# Side-chain changes in a minibinder against a four-helix bundle

A tyrosine near the end of a helix marked the binding site on the target, a four-helix bundle protein from the Patescibacteria group. Beside it ran a hydrophobic strip edged with charged side chains.

Target sequence: MENNILKVKIHEFIKLTYQYSNQFPKNELYALTSQLRRAAVSVMLNFLEGYARIKENVKLNFWEISYGSARECKYIIYLAKELKYFSEDEYLRLTNLIDEISAMLWVSMTKIKNRKL

Starting minibinder, 70 residues: SNAERFLAAVGRIARYLRDNTGVNGRPDVKRARRNVERALQKRRDAEVPTVDQLFEAGSALFDLLIAVKQ

Modelled complex:
Amino acid sequence: MENNILKVKIHEFIKLTYQYSNQFPKNELYALTSQLRRAAVSVMLNFLEGYARIKENVKLNFWEISYGSARECKYIIYLAKELKYFSEDEYLRLTNLIDEISAMLWVSMTKIKNRKL
Amino acid sequence: SNAERFLAAVGRIARYLRDNTGVNGRPDVKRARRNVERALQKRRDAEVPTVDQLFEAGSALFDLLIAVKQ
């Protein structure tokens, strides 16, 4: 059930990133807008790929990429806030959600690493 | 192009599951796979993929993953 909760949160995060980044300046379309959306989608893609894989080392590799993409999202969200592209409420909504996603991914990866001890 | 990359990955993962599971014949797995295929077909029919179409495909793939692992 943890994986379903994580999928739901990543899904909501991607939806909000698309919705909120519609307001970015048009000159960002192929820059920050595209980079944020790519990173957000990468969280889900690599989560699903890792979930599908049977071999634990392969699963861990994909989930590490998912986690790295989540950290990339957090940086881009902060930058967009500093550039005034997000309201404070939009920034807090996104950053709280990606922090939750990051924590859940970290727990999932740690469980795999600890099984070998 | 993010949408195209995501939908291609959904298809790739669905094929990986087909080739690496022994449960393709179960009615719940067959139904879940048909839902993935339907979601991917809707994207091909659309002029521009929408965010909702991406989420439909991703959600359908997740349902397939759950069915395969039961």
């Amino acid at each position: 059930m943890e994986n379903n909760i994580l999928k739901v949160k990543i899904h909501e995060f991607i939806k909000l990133t698309y919705q909120y980044s519609n307001q970015f300046p048009k000159n960002e379309l192929y820059a920050l807008t595209s980079q944020l959306r790519r990173a957000a989608v990468s969280v889900m893609l690599n989560f699903l790929e890792g979930y599908a894989r049977i071999k634990e080392n392969v699963k861990l590799n994909f989930w590490e990429i998912s986690y790295g993409s989540a950290r990339e999202c957090k940086y881009i969200i902060y930058l967009a806030k500093e550039l005034k592209y997000f309201s404070e409420d939009e920034y807090l909504r996104l950053t709280n959600l990606i922090d939750e996603i990051s924590a859940m991914l970290w727990v999932s990866m740690t469980k795999i690493k600890n099984r070998k001890l | 192009s993010n949408a195209e990359r995501f939908l291609a990955a959904v298809g790739r993962i669905a094929r990986y599951l087909r080739d690496n599971t022994g449960v393709n014949g179960r009615p719940d797995v067959k139904r879940a796979r048909r839902n993935v295929e339907r979601a991917l077909q809707k994207r091909r029919d659309a002029e521009v993929p929408t965010v909702d179409q991406l989420f439909e495909a991703g959600s359908a793939l997740f349902d397939l993953l759950i069915a395969v692992k039961q």

Every structure and binding outcome here was computed, and nothing was measured.

At the start, binder helix 1 lay along the target from Arg38 to Arg53. Binder helix 3 reached from target Tyr18 to the landmark tyrosine, Tyr51. Each step changed the parent, meaning the best binder up to that point.

## Step 1: F55L

The model output for F55L was greatly improved binding. On binder helix 3, Leu55 met target His11, Ile14 and Lys15, as phenylalanine had. Elsewhere, binder Leu17, Leu54 and Phe62 reached target Ala52, Val41 and Phe47, respectively, while binder Ile13 left target Leu48. The smaller side chain may have let the helices settle better. This variant became the parent.

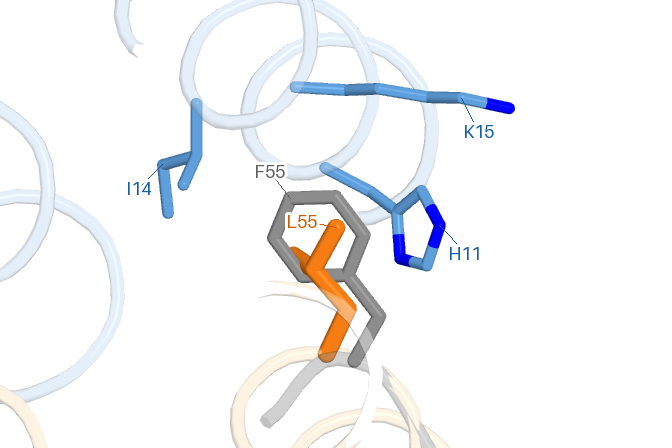
F55L beside target His11, Ile14 and Lys15, with the old side chain gray, the new one orange and target residues blue. Only one of the repeated predictions is pictured each time, with dashes for its possible hydrogen bonds; the text goes by what most predictions agree on, which may be fewer bonds.

## Step 2: F6Y/L55Y/K69M

F6Y/L55Y/K69M appeared highly detrimental to predicted binding. The variant could not be placed reliably. In the parent, Phe6 lay against target Val41, Met44 and Leu45, a greasy patch where a hydroxyl might be costly to bury. Tyr55 also restored a bulky ring to the binder, but no single cause was isolated. The parent was kept.

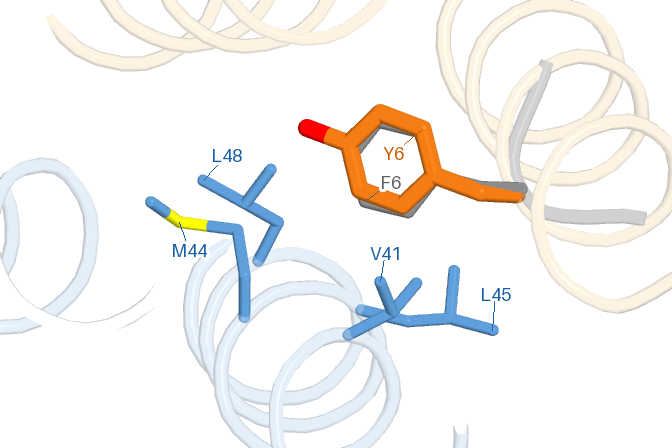
F6Y, overlaid on the parent's pose, near target Val41, Met44, Leu45 and Leu48.

## Step 3: N2W/R12Y/Y16D

Relative to the parent, N2W/R12Y/Y16D sharply reduced modelled binding. On binder helix 1, Trp2 kept target Arg38 and added Val41. However, Arg12's salt bridge to target Glu49 and Tyr16's packing against target Arg53 disappeared, and neither replacement found a steady partner. Those losses probably outweighed the added packing, and the changes were dropped.

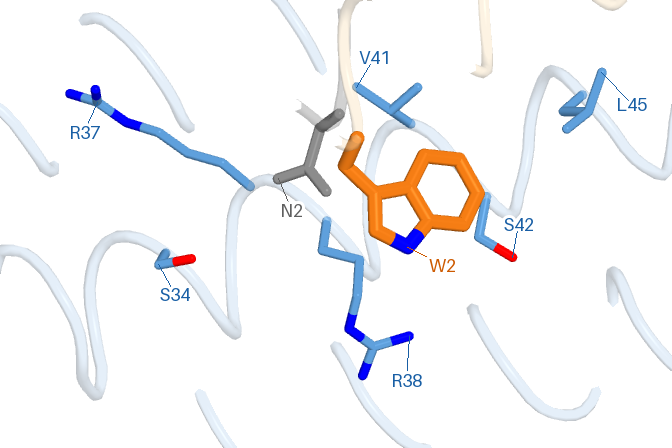
N2W near target Arg37, Arg38, Val41 and Ser42.

## Step 4: I13K/S59E/K69L

In the prediction, I13K/S59E/K69L severely compromised binding, leaving no dependable pose. The parent's Ile13 had rested against target Glu49, its Ser59 had hydrogen-bonded to target Lys7 and His11, and its Lys69 to the backbone of target Tyr51. A leucine side chain cannot make that bond, and the long, charged replacements may have fitted poorly. The parent stayed.

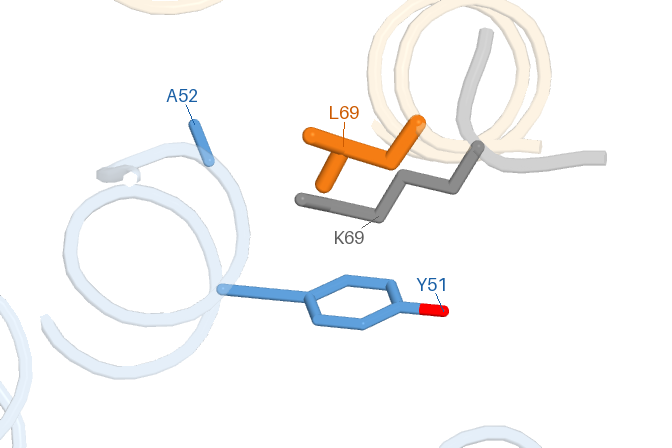
K69L, overlaid on the parent's pose, beside target Tyr51 and Ala52.

## Step 5: F6L/Y16F/L65A

With F6L/Y16F/L65A, computed target engagement fell far below the parent's. Binder Leu6 kept target Leu45 but lost Val41 and Met44, and binder Ala65 kept target Tyr51 but lost Leu48 and Ala52. Binder Phe16 still met target Arg53. Thinner hydrophobic coverage from both helices was a plausible cause, despite some new contacts elsewhere. Nothing was carried forward.

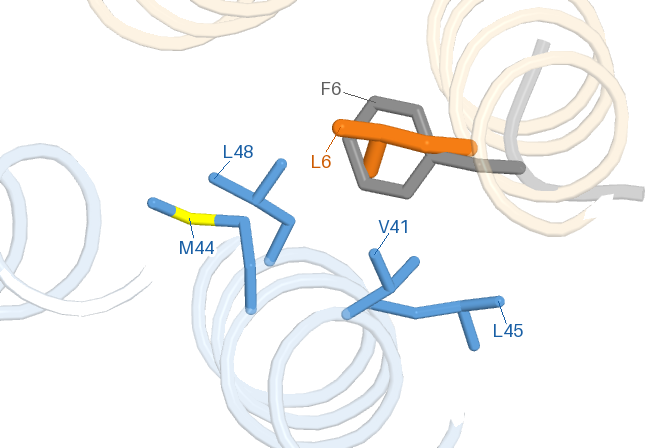
F6L near target Val41, Met44, Leu45 and Leu48.

## Step 6: F6S/D19E/L40E

For F6S/D19E/L40E, the model returned greatly impaired binding and an uncertain pose. Serine replaced the binder ring that had covered target Val41, Met44 and Leu45. Binder Asp19 and Leu40 had made no steady target contact, though a charge at position 40, in helix 2, might have disturbed the fold. The parent was retained.

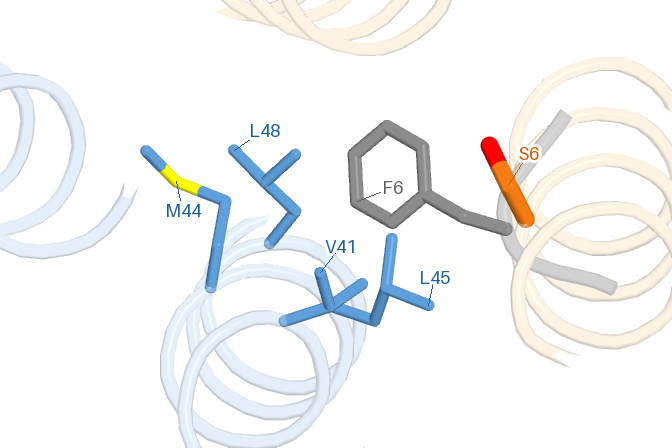
F6S with target Val41, Met44, Leu45 and Leu48.

## Step 7: I13L/Y16F/F62D

I13L/Y16F/F62D appeared very harmful to modelled binding, and no trustworthy pose emerged. The parent's Phe62 had nestled among target Asn3, Asn4, Lys7, Phe47, Leu48 and Tyr51. A short, charged aspartate would fill that space poorly, making it the likeliest cause, although the two milder changes were not tested alone. The variant was set aside.

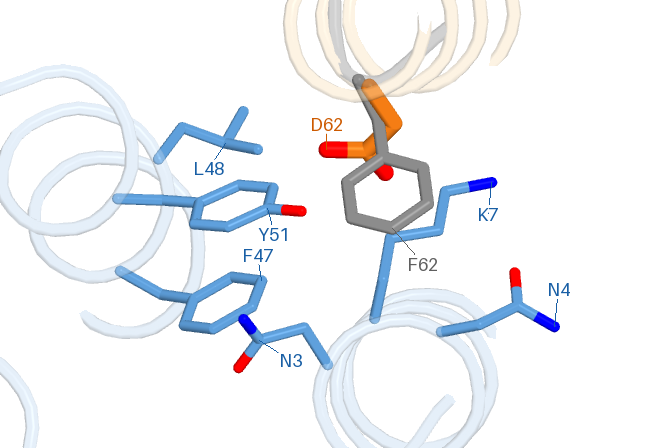
F62D, overlaid on the parent's pose, among target Asn3, Asn4, Lys7, Phe47, Leu48 and Tyr51.

## Step 8: N2F/F6L/I13V

Compared with the parent, N2F/F6L/I13V greatly lowered predicted binding. Binder Phe2 and Val13 preserved contacts with target Arg38 and Glu49, respectively, but binder Leu6 missed target Met44. Binder helix 3 also lost touch with target Val41 and Phe47. As in step 5, removing the ring at position 6 may have loosened the packing. The parent stood.

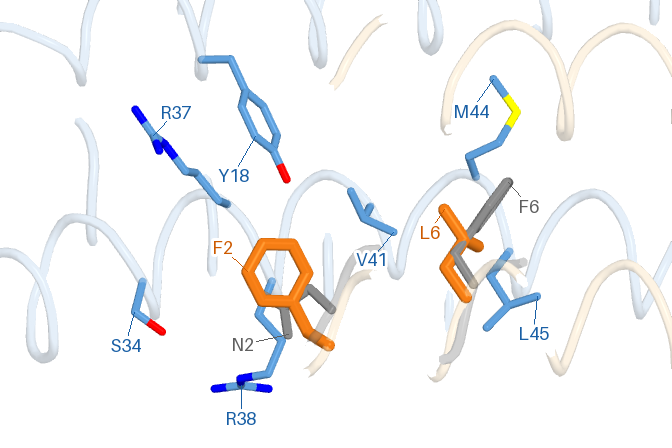
N2F/F6L near target Tyr18, Arg38, Val41, Met44 and Leu45.

## Step 9: N2Y/Y16L/K69L

By the calculation, N2Y/Y16L/K69L weakened binding considerably. Binder Tyr2 spread from target Arg38 onto Val41, Ser42 and Leu45. Yet binder Leu16 lost target Arg53, and binder Leu69 touched target Tyr51 without lysine's hydrogen bond to its backbone. Extra contact at one end of the interface apparently could not repay losses at the other. The changes were discarded.

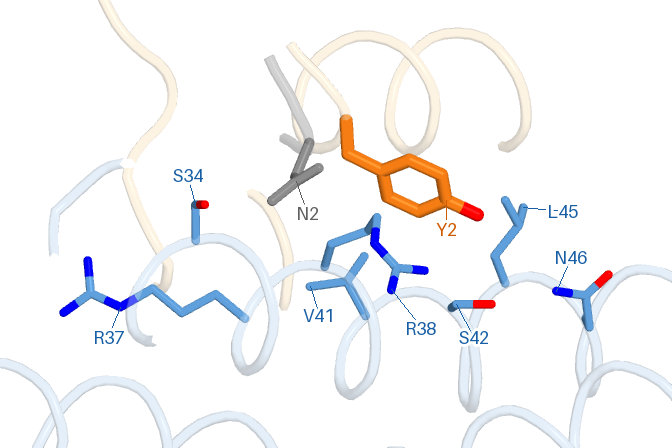
N2Y near target Arg38, Val41, Ser42 and Leu45.

## Step 10: N2M/L61A/L65I

With N2M/L61A/L65I, predicted target engagement improved on the parent's. Binder Met2 reached target Val41 as well as Arg38. Binder Ala61 and Ile65 largely withdrew from target Leu48, while binder Ile13 gained target Leu48 and Ala52, and binder Ala9 gained target Glu49. Trimming helix 3 may have made room for helix 1, but no change could be credited alone. All three entered the new parent.

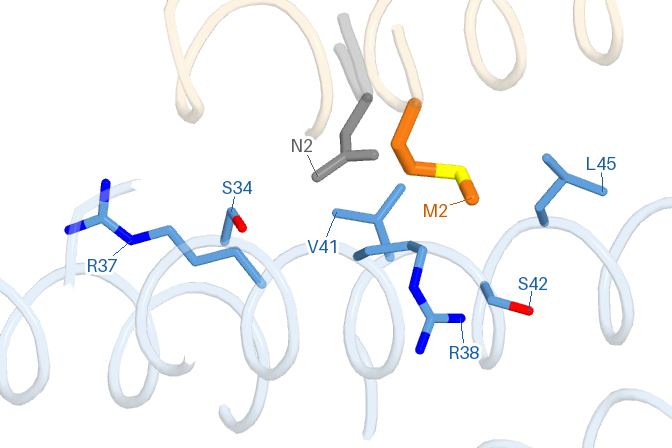
N2M near target Arg37, Arg38, Val41 and Leu45.

## Step 11: M2D/R5K/I65L

The model output for M2D/R5K/I65L was impaired binding. Binder Asp2 kept target Arg38 but lost Val41, and binder Ala9 left target Glu49. Binder Lys5 only grazed target Leu45, as arginine had, and binder Leu65 still met target Tyr51 and Ala52. These modest shifts did not identify a cause. The step 10 design remained the parent.

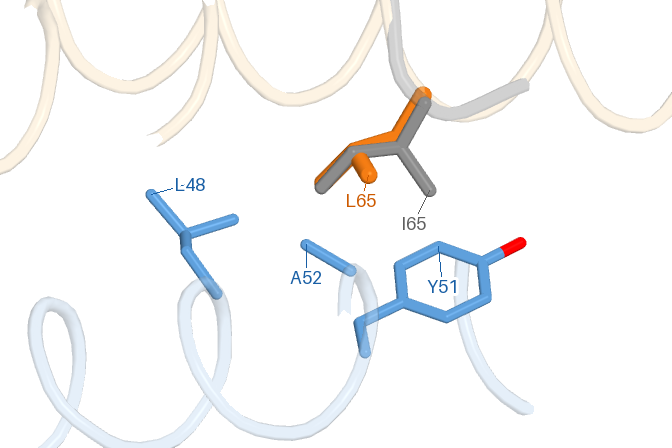
I65L beside target Leu48, Tyr51 and Ala52.

## Step 12: A9Y/R12Y/I65T

A9Y/R12Y/I65T appeared strongly detrimental to computed binding. Binder Tyr12 leaned on target Glu49 but could not replace arginine's salt bridge, echoing step 3. Binder Tyr9 retained only target Leu45, while binder Thr65 brought a polar group to target Tyr51 and Ala52. Lost charge pairing, crowding and reduced hydrophobicity could each have contributed. The parent was unchanged.

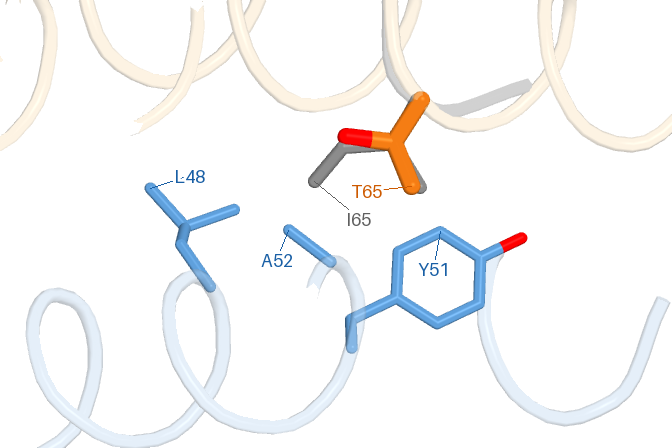
I65T beside target Leu48, Tyr51 and Ala52.

## Step 13: M2N/R43I/I66V

Relative to the parent, M2N/R43I/I66V improved predicted binding. The binder's restored Asn2 now hydrogen-bonded to target Tyr18 and touched Val41. Binder Val66 stayed against target Tyr51, and Ile43, on binder helix 2, had no steady target partner. Binder Phe6 lost target Met44, so that contact seemed dispensable. The new hydrogen bond may have helped, but the contacts did not fully explain the gain. This variant became the parent.

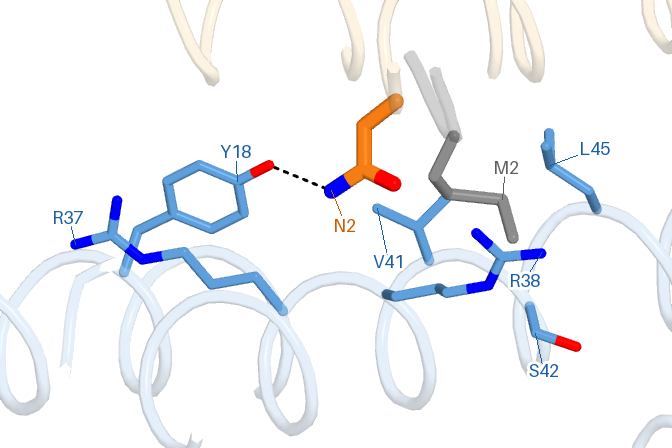
M2N near target Tyr18, Arg37, Arg38 and Val41.

## Step 14: N2D

In the prediction, N2D appeared neutral. Binder Asp2, similar in shape to asparagine, preserved both the hydrogen bond to target Tyr18 and the packing against target Val41. Its negative charge brought no evident benefit despite nearby target arginines. The parent kept Asn2.

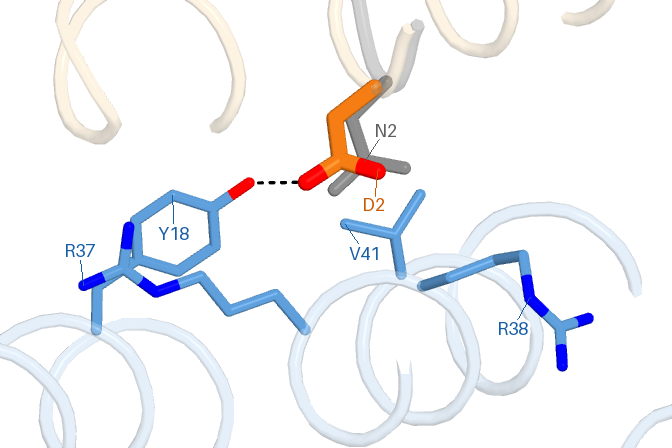
N2D near target Tyr18, Arg37, Arg38 and Val41.

## Step 15: N2T/A9S/A61T

With N2T/A9S/A61T, modelled target engagement was comparable to the parent's. Binder Thr2 lost the hydrogen bond to target Tyr18, and binder Ile13 left target Ala52. Meanwhile, binder Ser9 hydrogen-bonded to target Glu49, and binder Thr61 settled against target Leu48. Gains and losses may have cancelled, and the parent was retained.

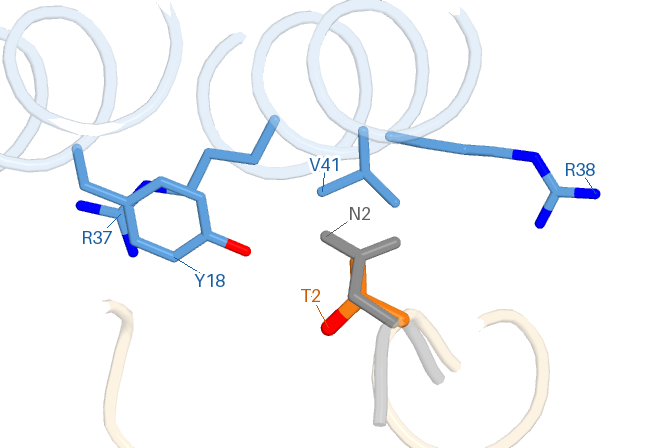
N2T near target Tyr18, Arg37, Arg38 and Val41.

## Step 16: R12L/I13P/L55F

For R12L/I13P/L55F, the model returned severely impaired binding without a reliable pose. Binder Leu12 lacked the charge to pair with target Glu49. Proline, which disrupts helices, replaced the isoleucine lying against target Leu48, Glu49 and Ala52, and L55F reversed step 1. Any of these could have mattered, and none was kept.

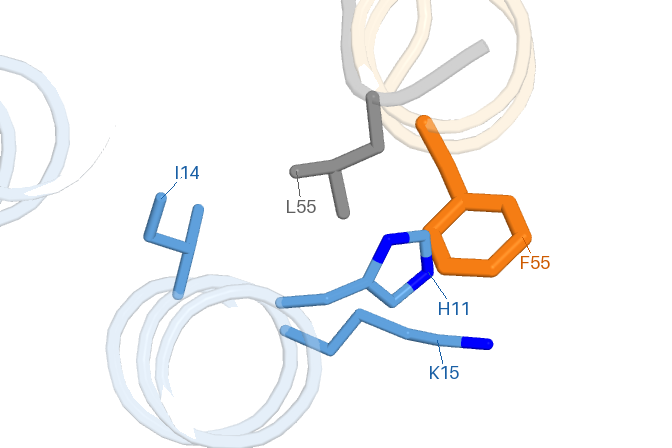
L55F, overlaid on the parent's pose, beside target His11, Ile14 and Lys15.

## What the target wanted from a binder

The best design came from step 13 and carried R43I/F55L/L61A/L65I/I66V. It was predicted to bind far better than the start, with a confidently modelled interface.

Final sequence: SNAERFLAAVGRIARYLRDNTGVNGRPDVKRARRNVERALQKIRDAEVPTVDQLLEAGSAAFDLIVAVKQ

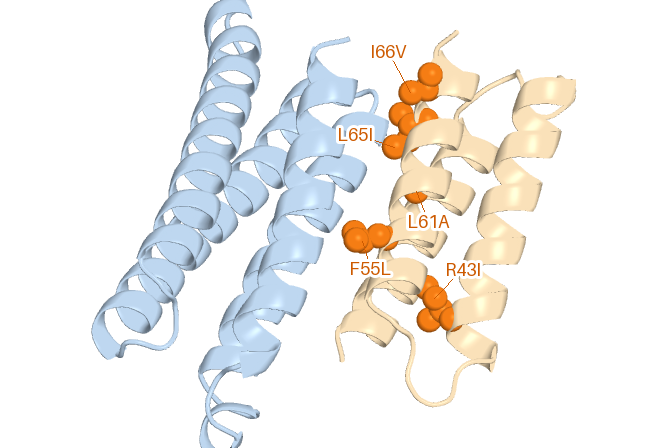
The final complex, with the target pale blue, the binder pale orange and side chains that differ from the start as orange spheres.

On binder helix 3, the predictions favored leucine over an aromatic ring at position 55, facing target His11, Ile14 and Lys15. This was the only gain traced to a single change, so the other preferences were less certain. They included Phe62 in the pocket by target Phe47 and Leu48, aliphatic residues at 65 and 66 against target Tyr51, and Lys69 bonding to that tyrosine's backbone. Binder Ser59 and Asp52 supplied polar partners for target Lys7 and Lys15.

On binder helix 1, the predictions favored Phe6 over target Val41 and Leu45, Arg12 paired with target Glu49, Ile13 against target Leu48 and Ala52, and Tyr16 on the target's Arg53–Ile54 loop. Small side chains sufficed at binder positions 2, 9 and 61. The models disfavored combinations that replaced Phe6 or Phe62, broke the Arg12 salt bridge, or traded contacts near the target loop for a large ring at position 2.